Mutating a nanobody against holo-[acyl-carrier-protein] synthase

The target was bacterial holo-[acyl-carrier-protein] synthase: MPVVGVGTDVADVARFARLLERGGQRFLERWFRPTEVEWLNTKKARARHTAAQFAAKEAALKAVRVPDLGPVRWREIEITHGLHGSPGVVVHGSVRELADAAGVSDFHLALWHDDRVATATVVAVSEPARQLP

The starting nanobody, numbered sequentially like the target, was: QVQLQESGGGLVQAGGSLRLSCTASGRTFSLLSMGWFRQAPGKEREFVATVLLDDGSTDYADSVKGRFTISRDNAKNTVYLQMNSLKPEDTAVYYCAADWGPGSYFPSKYGYWGQGTQVTVSS

The two are predicted to dock like this:
């Protein structure tokens, strides 16, 4: 799978704790899709997971390597969790169109976090070019 | 492209007040947060205050809570920092910063910066 780009990001957990303290569900619904909000609401360490999810969204944008995006629609970058909890990235709407134009067919995501910081790394990959004889 | 212009700095005696302004121009419709950082001589640039432009929610560094108030006027693309009960340790260059995300305590997370305005608090 050819690599289109790699993005990494870090988020301050204390900042997200403050955002959640002030905005609660309204804050989550502004920045996250309903599926993400539901997942985040199951977490005891909600600030850490929220910071990690947001860092993943930023890392995904960096990995697509599209300049001059205009307003970012953060809910169009969905961070998913598979059957065994494995994190992933699904893009929607205008972000999906930009990813498609950049040749991105899939994303790979790695997360790490503690009570102070959250980090994310995203690798954007393309389908191999069609081999002509 | 976003340009930020600060104003309102100056010299003031301890216990006094100042009001800083920062006006954004250019492609401002994409900004979601604006805030203030400051840098004293020989020190790292540090977080002071931030505001979310959509709902007005605010956050402050512990060292300025209760003394400083950040506010916004979205019609003028301007944020203000009202600084009351100023202390000599508030002396610094104050920088306006803006971003497409929900803001951060880390200066490196901000994409747009003003040139800074000097605040000097004498004893």
């Amino acid at each position: 799978m050819p690599v289109v780009g790699v993005g990494t990001d870090v988020a301050d957990v204390a900042r997200f704790a403050r955002l959640l303290e002030r905005g609660g569900q309204r804050f989550l619904e502004r920045w996250f899709r309903p599926t993400e909000v539901e997942w985040l609401n199951t977490k005891k360490a909600r600030a850490r997971h929220t910071a990690a999810q947001f860092a993943a969204k930023e890392a995904a944008l960096k990995a697509v390597r599209v300049p001059d995006l205009g307003p970012v629609r953060w809910r169009e970058i969905e961070i998913t969790h598979g059957l065994h909890g494995s994190p992933g990235v699904v893009v929607h709407g205008s972000v999906r169109e930009l990813a498609d134009a950049a040749g991105v067919s899939d994303f790979h995501l790695a997360l790490w976090h503690d009570d102070r910081v959250a980090t994310a790394t995203v690798v954007a990959v393309s389908e191999p070019a069609r081999q002509l004889p | 492209q976003v340009q930020l212009q600060e104003s309102g700095g100056g010299l003031v005696q301890a216990g006094g007040s100042l009001r800083l302004s920062c006006t954004a121009s250019g492609r401002t419709f994409s900004l979601l947060s604006m805030g203030w950082f400051r840098q004293a001589p020989g020190k790292e640039r540090e977080f002071v205050a931030t505001v979310l432009l959509d709902d007005g929610s605010t956050d402050y560094a512990d060292s300025v809570k209760g003394r400083f108030t950040i506010s916004r006027d979205n019609a003028k693309n301007t944020v203000y920092l009202q600084m009351n009960s100023l202390k000599p340790e508030d002396t610094a260059v104050y920088y306006c910063a803006a971003d497409w995300g929900p803001g951060s305590y880390f200066p490196s997370k901000y994409g747009y910066w003003g040139q800074g305005t000097q605040v000097t608090v004498s004893s």

All structures and outcomes here were computed by a prediction model, and none was measured.

The first mutant put glutamate in place of Ser30, which touched target Pro71, and arginine in place of Pro102, which nestled among target Phe16, Leu19, Trp31 and Phe54. Predicted affinity decreased sharply. No reliable complex emerged, perhaps because a charge suited that hydrophobic pocket poorly, although either mutation could have been responsible.

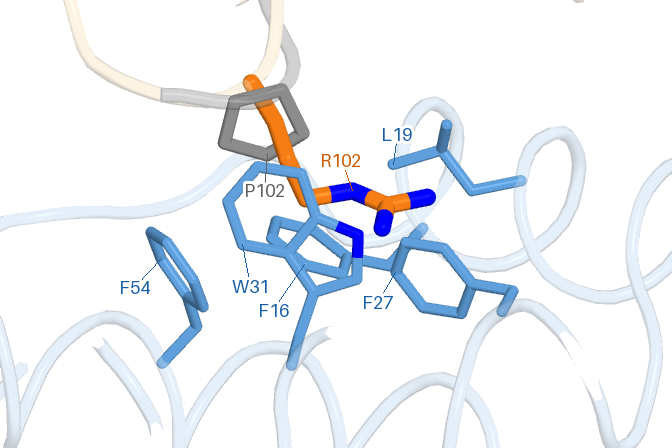
Arginine in place of Pro102, overlaid on the starting pose with target Phe16, Leu19, Trp31 and Phe54 (old side chain gray, new orange, target blue). In every panel, a dashed line is a polar contact in that particular model; only those that persist from model to model count as bonds in the text.

The starting design remained the template, the best sequence so far. Lysine was tried in place of Arg27, which paired with target Asp68, alongside phenylalanine in place of Gly103, whose backbone hydrogen-bonded to target Arg15. The calculation strongly disfavored this mutant. Its placement was uncertain; a bulky ring may have distorted CDR3, but the lysine was not tested alone.

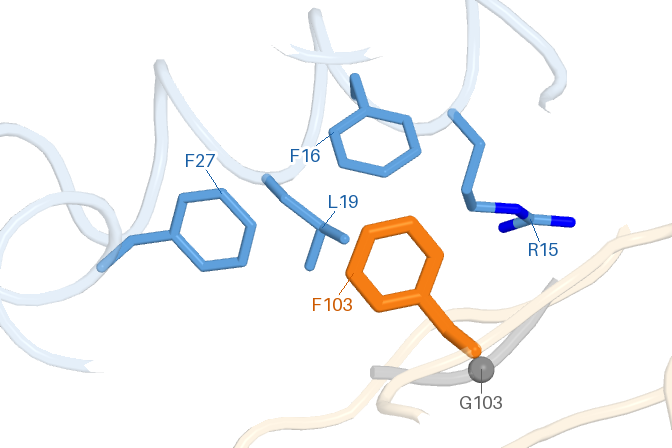
Phenylalanine in place of Gly103, with target Arg15, Phe16, Leu19 and Phe27.

Next came isoleucine in place of Leu52, which grazed target Arg15 and Leu19, and alanine in place of the pocket-filling Pro102. The pair ranked far worse. Ile52 made the same faint contacts, while Ala102 kept proline's backbone hydrogen bond to target Arg15 but reached only Trp31 in the pocket. Binder Trp100 also lost its hydrogen bond to target Trp74. An underfilled pocket was a plausible cause.

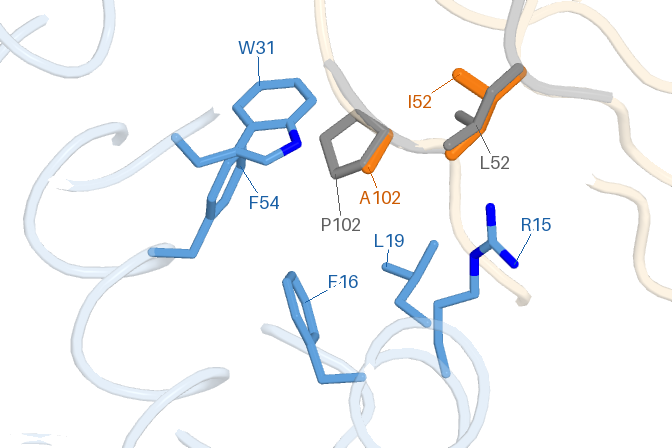
Alanine in place of Pro102 and isoleucine in place of Leu52, with target Arg15, Phe16, Leu19, Trp31 and Phe54.

Asparagine was put in place of Asp59, a CDR2 residue salt-bridged to target Arg15 and Arg18. This mutation was expected to reduce affinity greatly. The model found no convincing pose. Because asparagine preserves aspartate's size, the missing negative charge probably mattered.

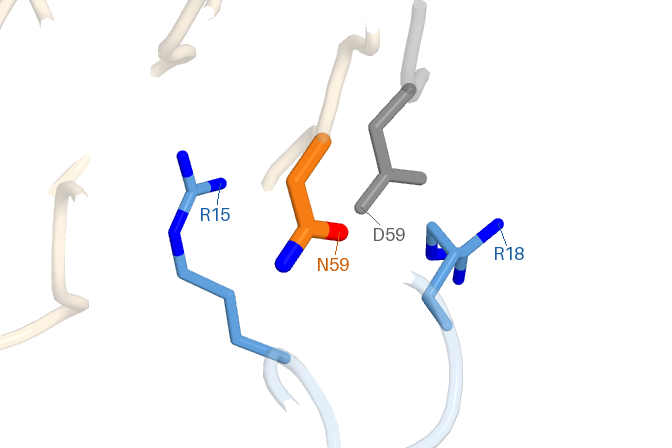
Asparagine in place of Asp59, with target Arg15 and Arg18.

Another mutant carried tyrosine in place of Phe29, which rested on target Pro71, and aspartate in place of Thr50, which brushed target Arg15. It was far inferior by the score. Tyr29 made no lasting contact, while Asp50 formed a salt bridge with target Arg15. Burying a carboxylate may have cost more than the bridge returned, though the two effects were not separated.

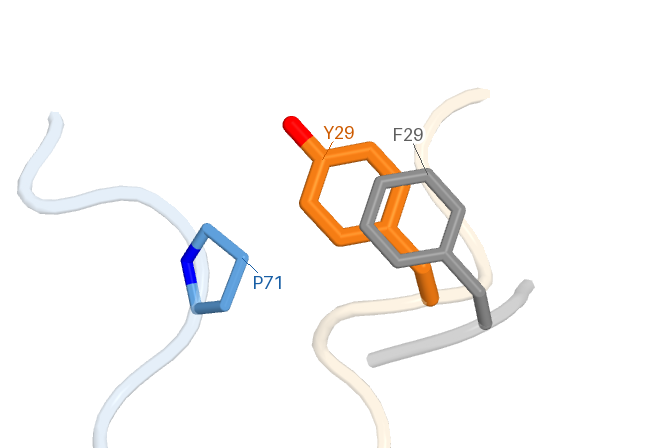
Tyrosine in place of Phe29, with target Pro71.

Glutamate in place of Asp54, which paired with target Arg30, was combined with asparagine in place of Pro102 in the hydrophobic pocket. Predicted affinity fell steeply. The binder had no dependable position. Since glutamate retained the charge, the polar amide at 102 seemed the likelier cause.

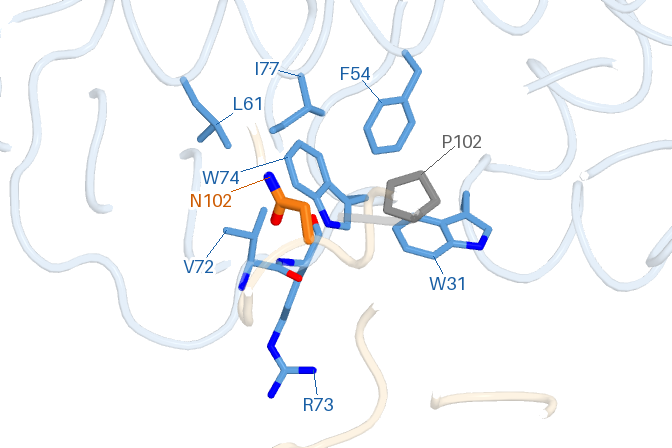
Asparagine in place of Pro102, overlaid on the template's pose with nearby target residues including Trp31, Phe54 and Trp74.

Isoleucine was then placed at Thr50, at the edge of target Arg15, and aspartate at Ser57, which had no regular partner. The calculation favored this mutant, and it became the template. Ile50 packed against target Arg15, and Asp57 formed a salt bridge with target Arg22. Either could have helped, since arginine offers both a nonpolar stem and a charged tip.

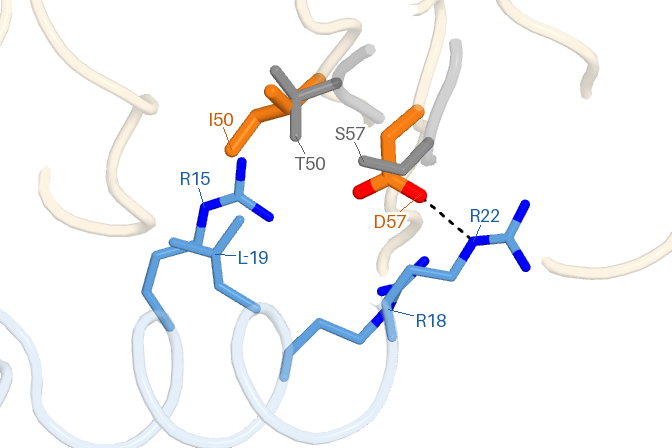
Aspartate in place of Ser57 and isoleucine in place of Thr50, with target Arg15, Arg18, Leu19 and Arg22.

Lysine in place of Arg27, the partner of target Asp68, returned with threonine in place of Tyr105, whose ring lay across target Asp12, Ala14 and Arg15. This mutant ranked much worse. Lys27 scarcely reached Asp68, Thr105 traded ring packing for hydrogen bonds to Asp12, and binder Trp100 lost hold of target Val72 and Trp74. The small polar residue perhaps covered too little surface, although the lost salt bridge could also have contributed.

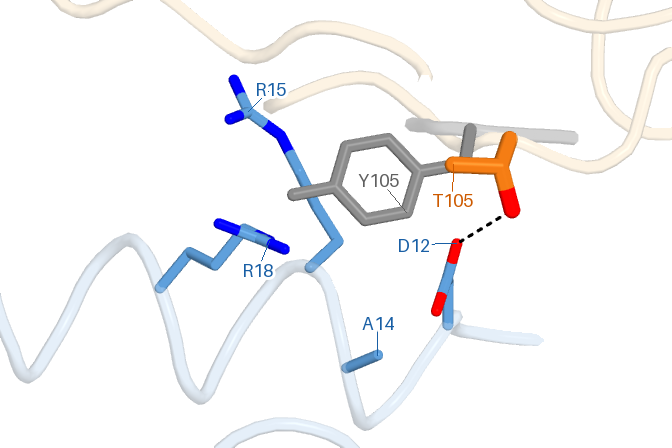
Threonine in place of Tyr105, with target Asp12, Ala14, Arg15 and Arg18.

The following mutant had isoleucine in place of Asp54, salt-bridged to target Arg30, and arginine in place of Gly111, which made no persistent contact. Predicted affinity increased, and both mutations entered the template. Ile54 packed on target Arg30 while binder Asp55 took over the salt bridge, and Arg111 paired with target Glu58. The gain may have come from adding contacts while preserving charge pairing.

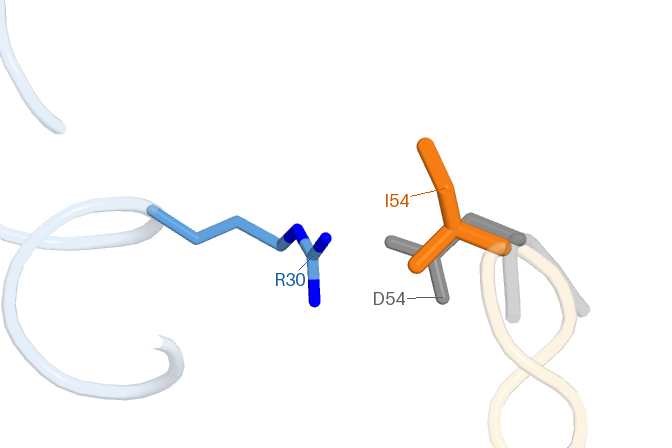
Isoleucine in place of Asp54, with target Arg30.

Phenylalanine was introduced both in place of Leu32, which touched target Trp31, and in place of Tyr105, over target Asp12, Ala14 and Arg15. The result was inferior by the score. Both rings kept the old packing, with Phe32 also reaching target Pro71 and Phe105 target Arg18. These contacts did not explain the decline.

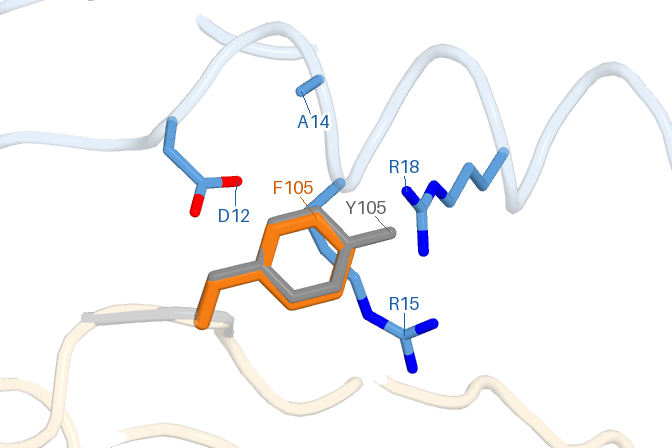
Phenylalanine in place of Tyr105, with target Asp12, Ala14, Arg15 and Arg18.

Prolines were put in place of Ile50, which leaned on target Arg15, and Asp59, which bridged target Arg15 and Arg18. The calculation heavily disfavored them. The binder shifted, Pro50 lost contact, and Pro59 merely touched target Arg18. The salt bridge from binder Asp57 to target Arg22 also vanished. Lost charge and a distorted backbone around CDR2 probably both contributed.

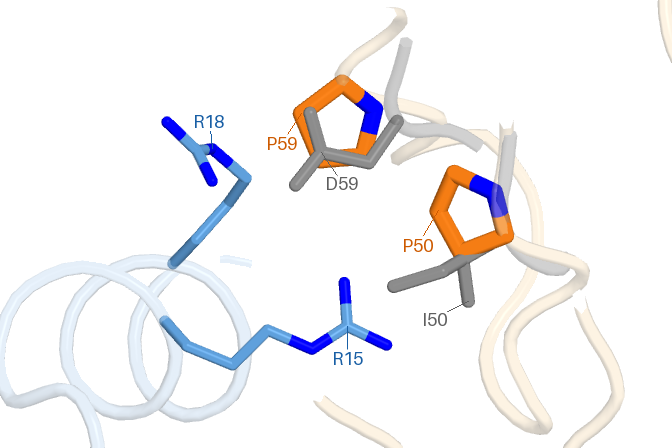
Prolines in place of Asp59 and Ile50, with target Arg15 and Arg18 and the template overlaid on the mutant's pose.

Methionine was tested in place of Lys109, which paired with target Asp9 and hydrogen-bonded to the backbone of target Val10. A large decrease in affinity was predicted. No trustworthy pose remained. Methionine is similarly long and flexible, so lysine's charged amino group appeared to be the important feature.

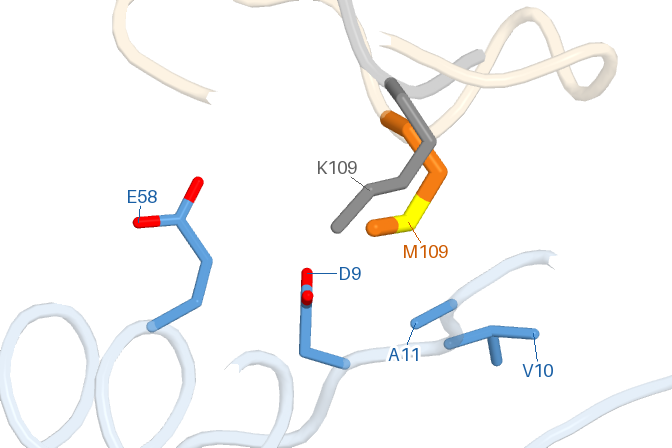
Methionine in place of Lys109, with target Asp9, Val10, Ala11 and Glu58.

Tyrosine was tried alone in place of Pro102, amid target Phe16, Leu19, Trp31 and Phe54. It ranked worse, though less severely than the earlier double mutants involving this position. Tyr102 retained most of the packing and hydrogen-bonded to target Asp12, but lost target Trp31. The pocket apparently accommodated a larger ring while fitting rigid proline better.

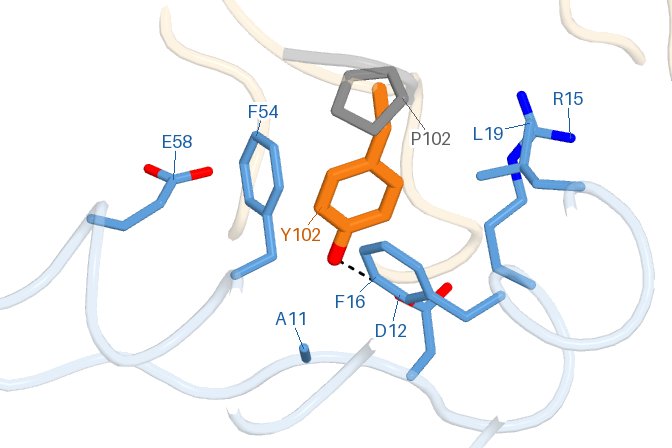
Tyrosine in place of Pro102, with target residues including Asp12, Phe16, Leu19 and Phe54.

Valine in place of Phe29, which lay against target Gly70 and Pro71, accompanied phenylalanine in place of Tyr105, over target Asp12, Ala14 and Arg15. Predicted affinity was essentially unchanged. Val29 only skimmed Pro71, while Phe105 preserved the ring contacts. Unless the effects cancelled, neither the ring at 29 nor the hydroxyl at 105 was essential, which cast suspicion on the earlier Phe32. The template was retained.

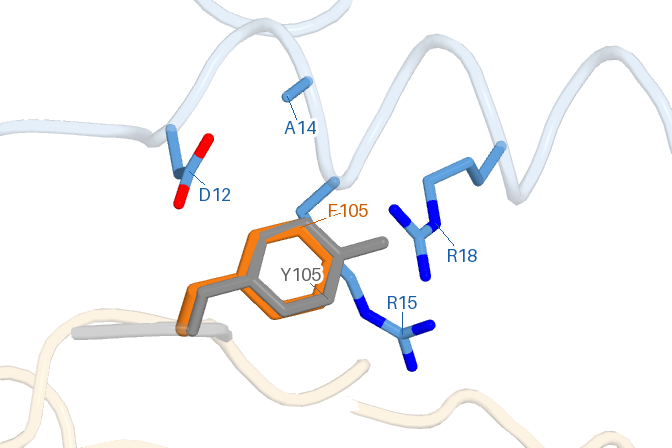
Phenylalanine in place of Tyr105, shown with target Asp12, Ala14, Arg15 and Arg18.

Alanine was put in place of Leu53, which had no consistent target contact. This mutant was superior by the score and became the template. Ala53 made no contact either, but binder Leu52 settled onto target Leu19, and binder Thr28 and Leu31 replaced Phe29 against target Pro71, while binder Leu32 left target Trp31. The benefit was presumably indirect, with the smaller side chain letting CDR1 and CDR2 repack.

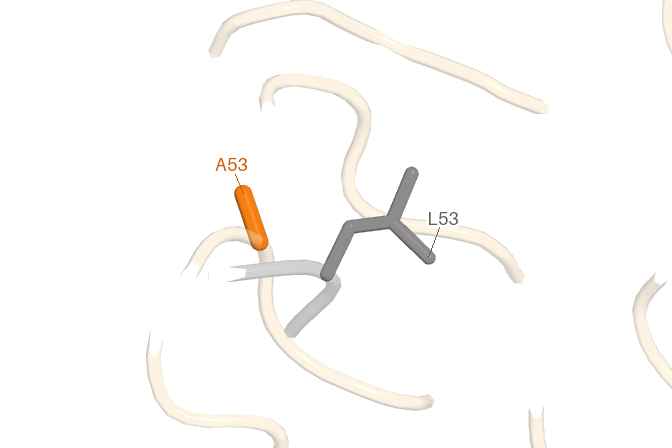
Alanine in place of Leu53, with no target residue near enough to be drawn.

The best design thus carried Ile50, Ala53, Ile54, Asp57 and Arg111. It ranked far better than the start and had a confidently predicted interface. Its sequence was: QVQLQESGGGLVQAGGSLRLSCTASGRTFSLLSMGWFRQAPGKEREFVAIVLAIDGDTDYADSVKGRFTISRDNAKNTVYLQMNSLKPEDTAVYYCAADWGPGSYFPSKYRYWGQGTQVTVSS

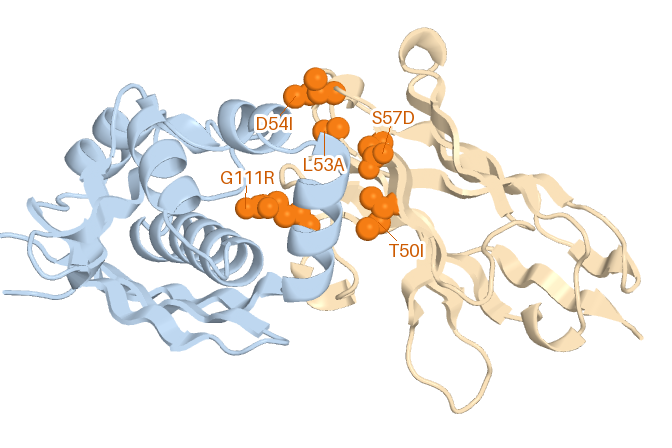
The final complex, with the target pale blue, the binder pale orange and the mutated side chains as orange spheres.

Overall, the predictions favored a binder that filled the target's hydrophobic pocket and matched the charges on either side. Binder Pro102 suited the pocket of Phe16, Leu19, Trp31 and Phe54, with Gly103 beside it and an aromatic ring at 105 covering target Asp12, Ala14 and Arg15. Binder Trp100, never mutated, lay against target Val72 and Trp74. The target's Arg15, Arg18 and Arg22 were best met by aspartates at 57 and 59, and its Asp9 and Glu58 by Lys109 and Arg111. The better designs also placed isoleucines at 50 and 54 against target arginines and a small residue at 53. The clearest things to avoid were neutralizing Asp59 or Lys109 and replacing Pro102. Double mutants suggested, less firmly, avoiding bulk at 32 or 103, a small polar residue at 105, lysine at 27, and aspartate or proline at 50.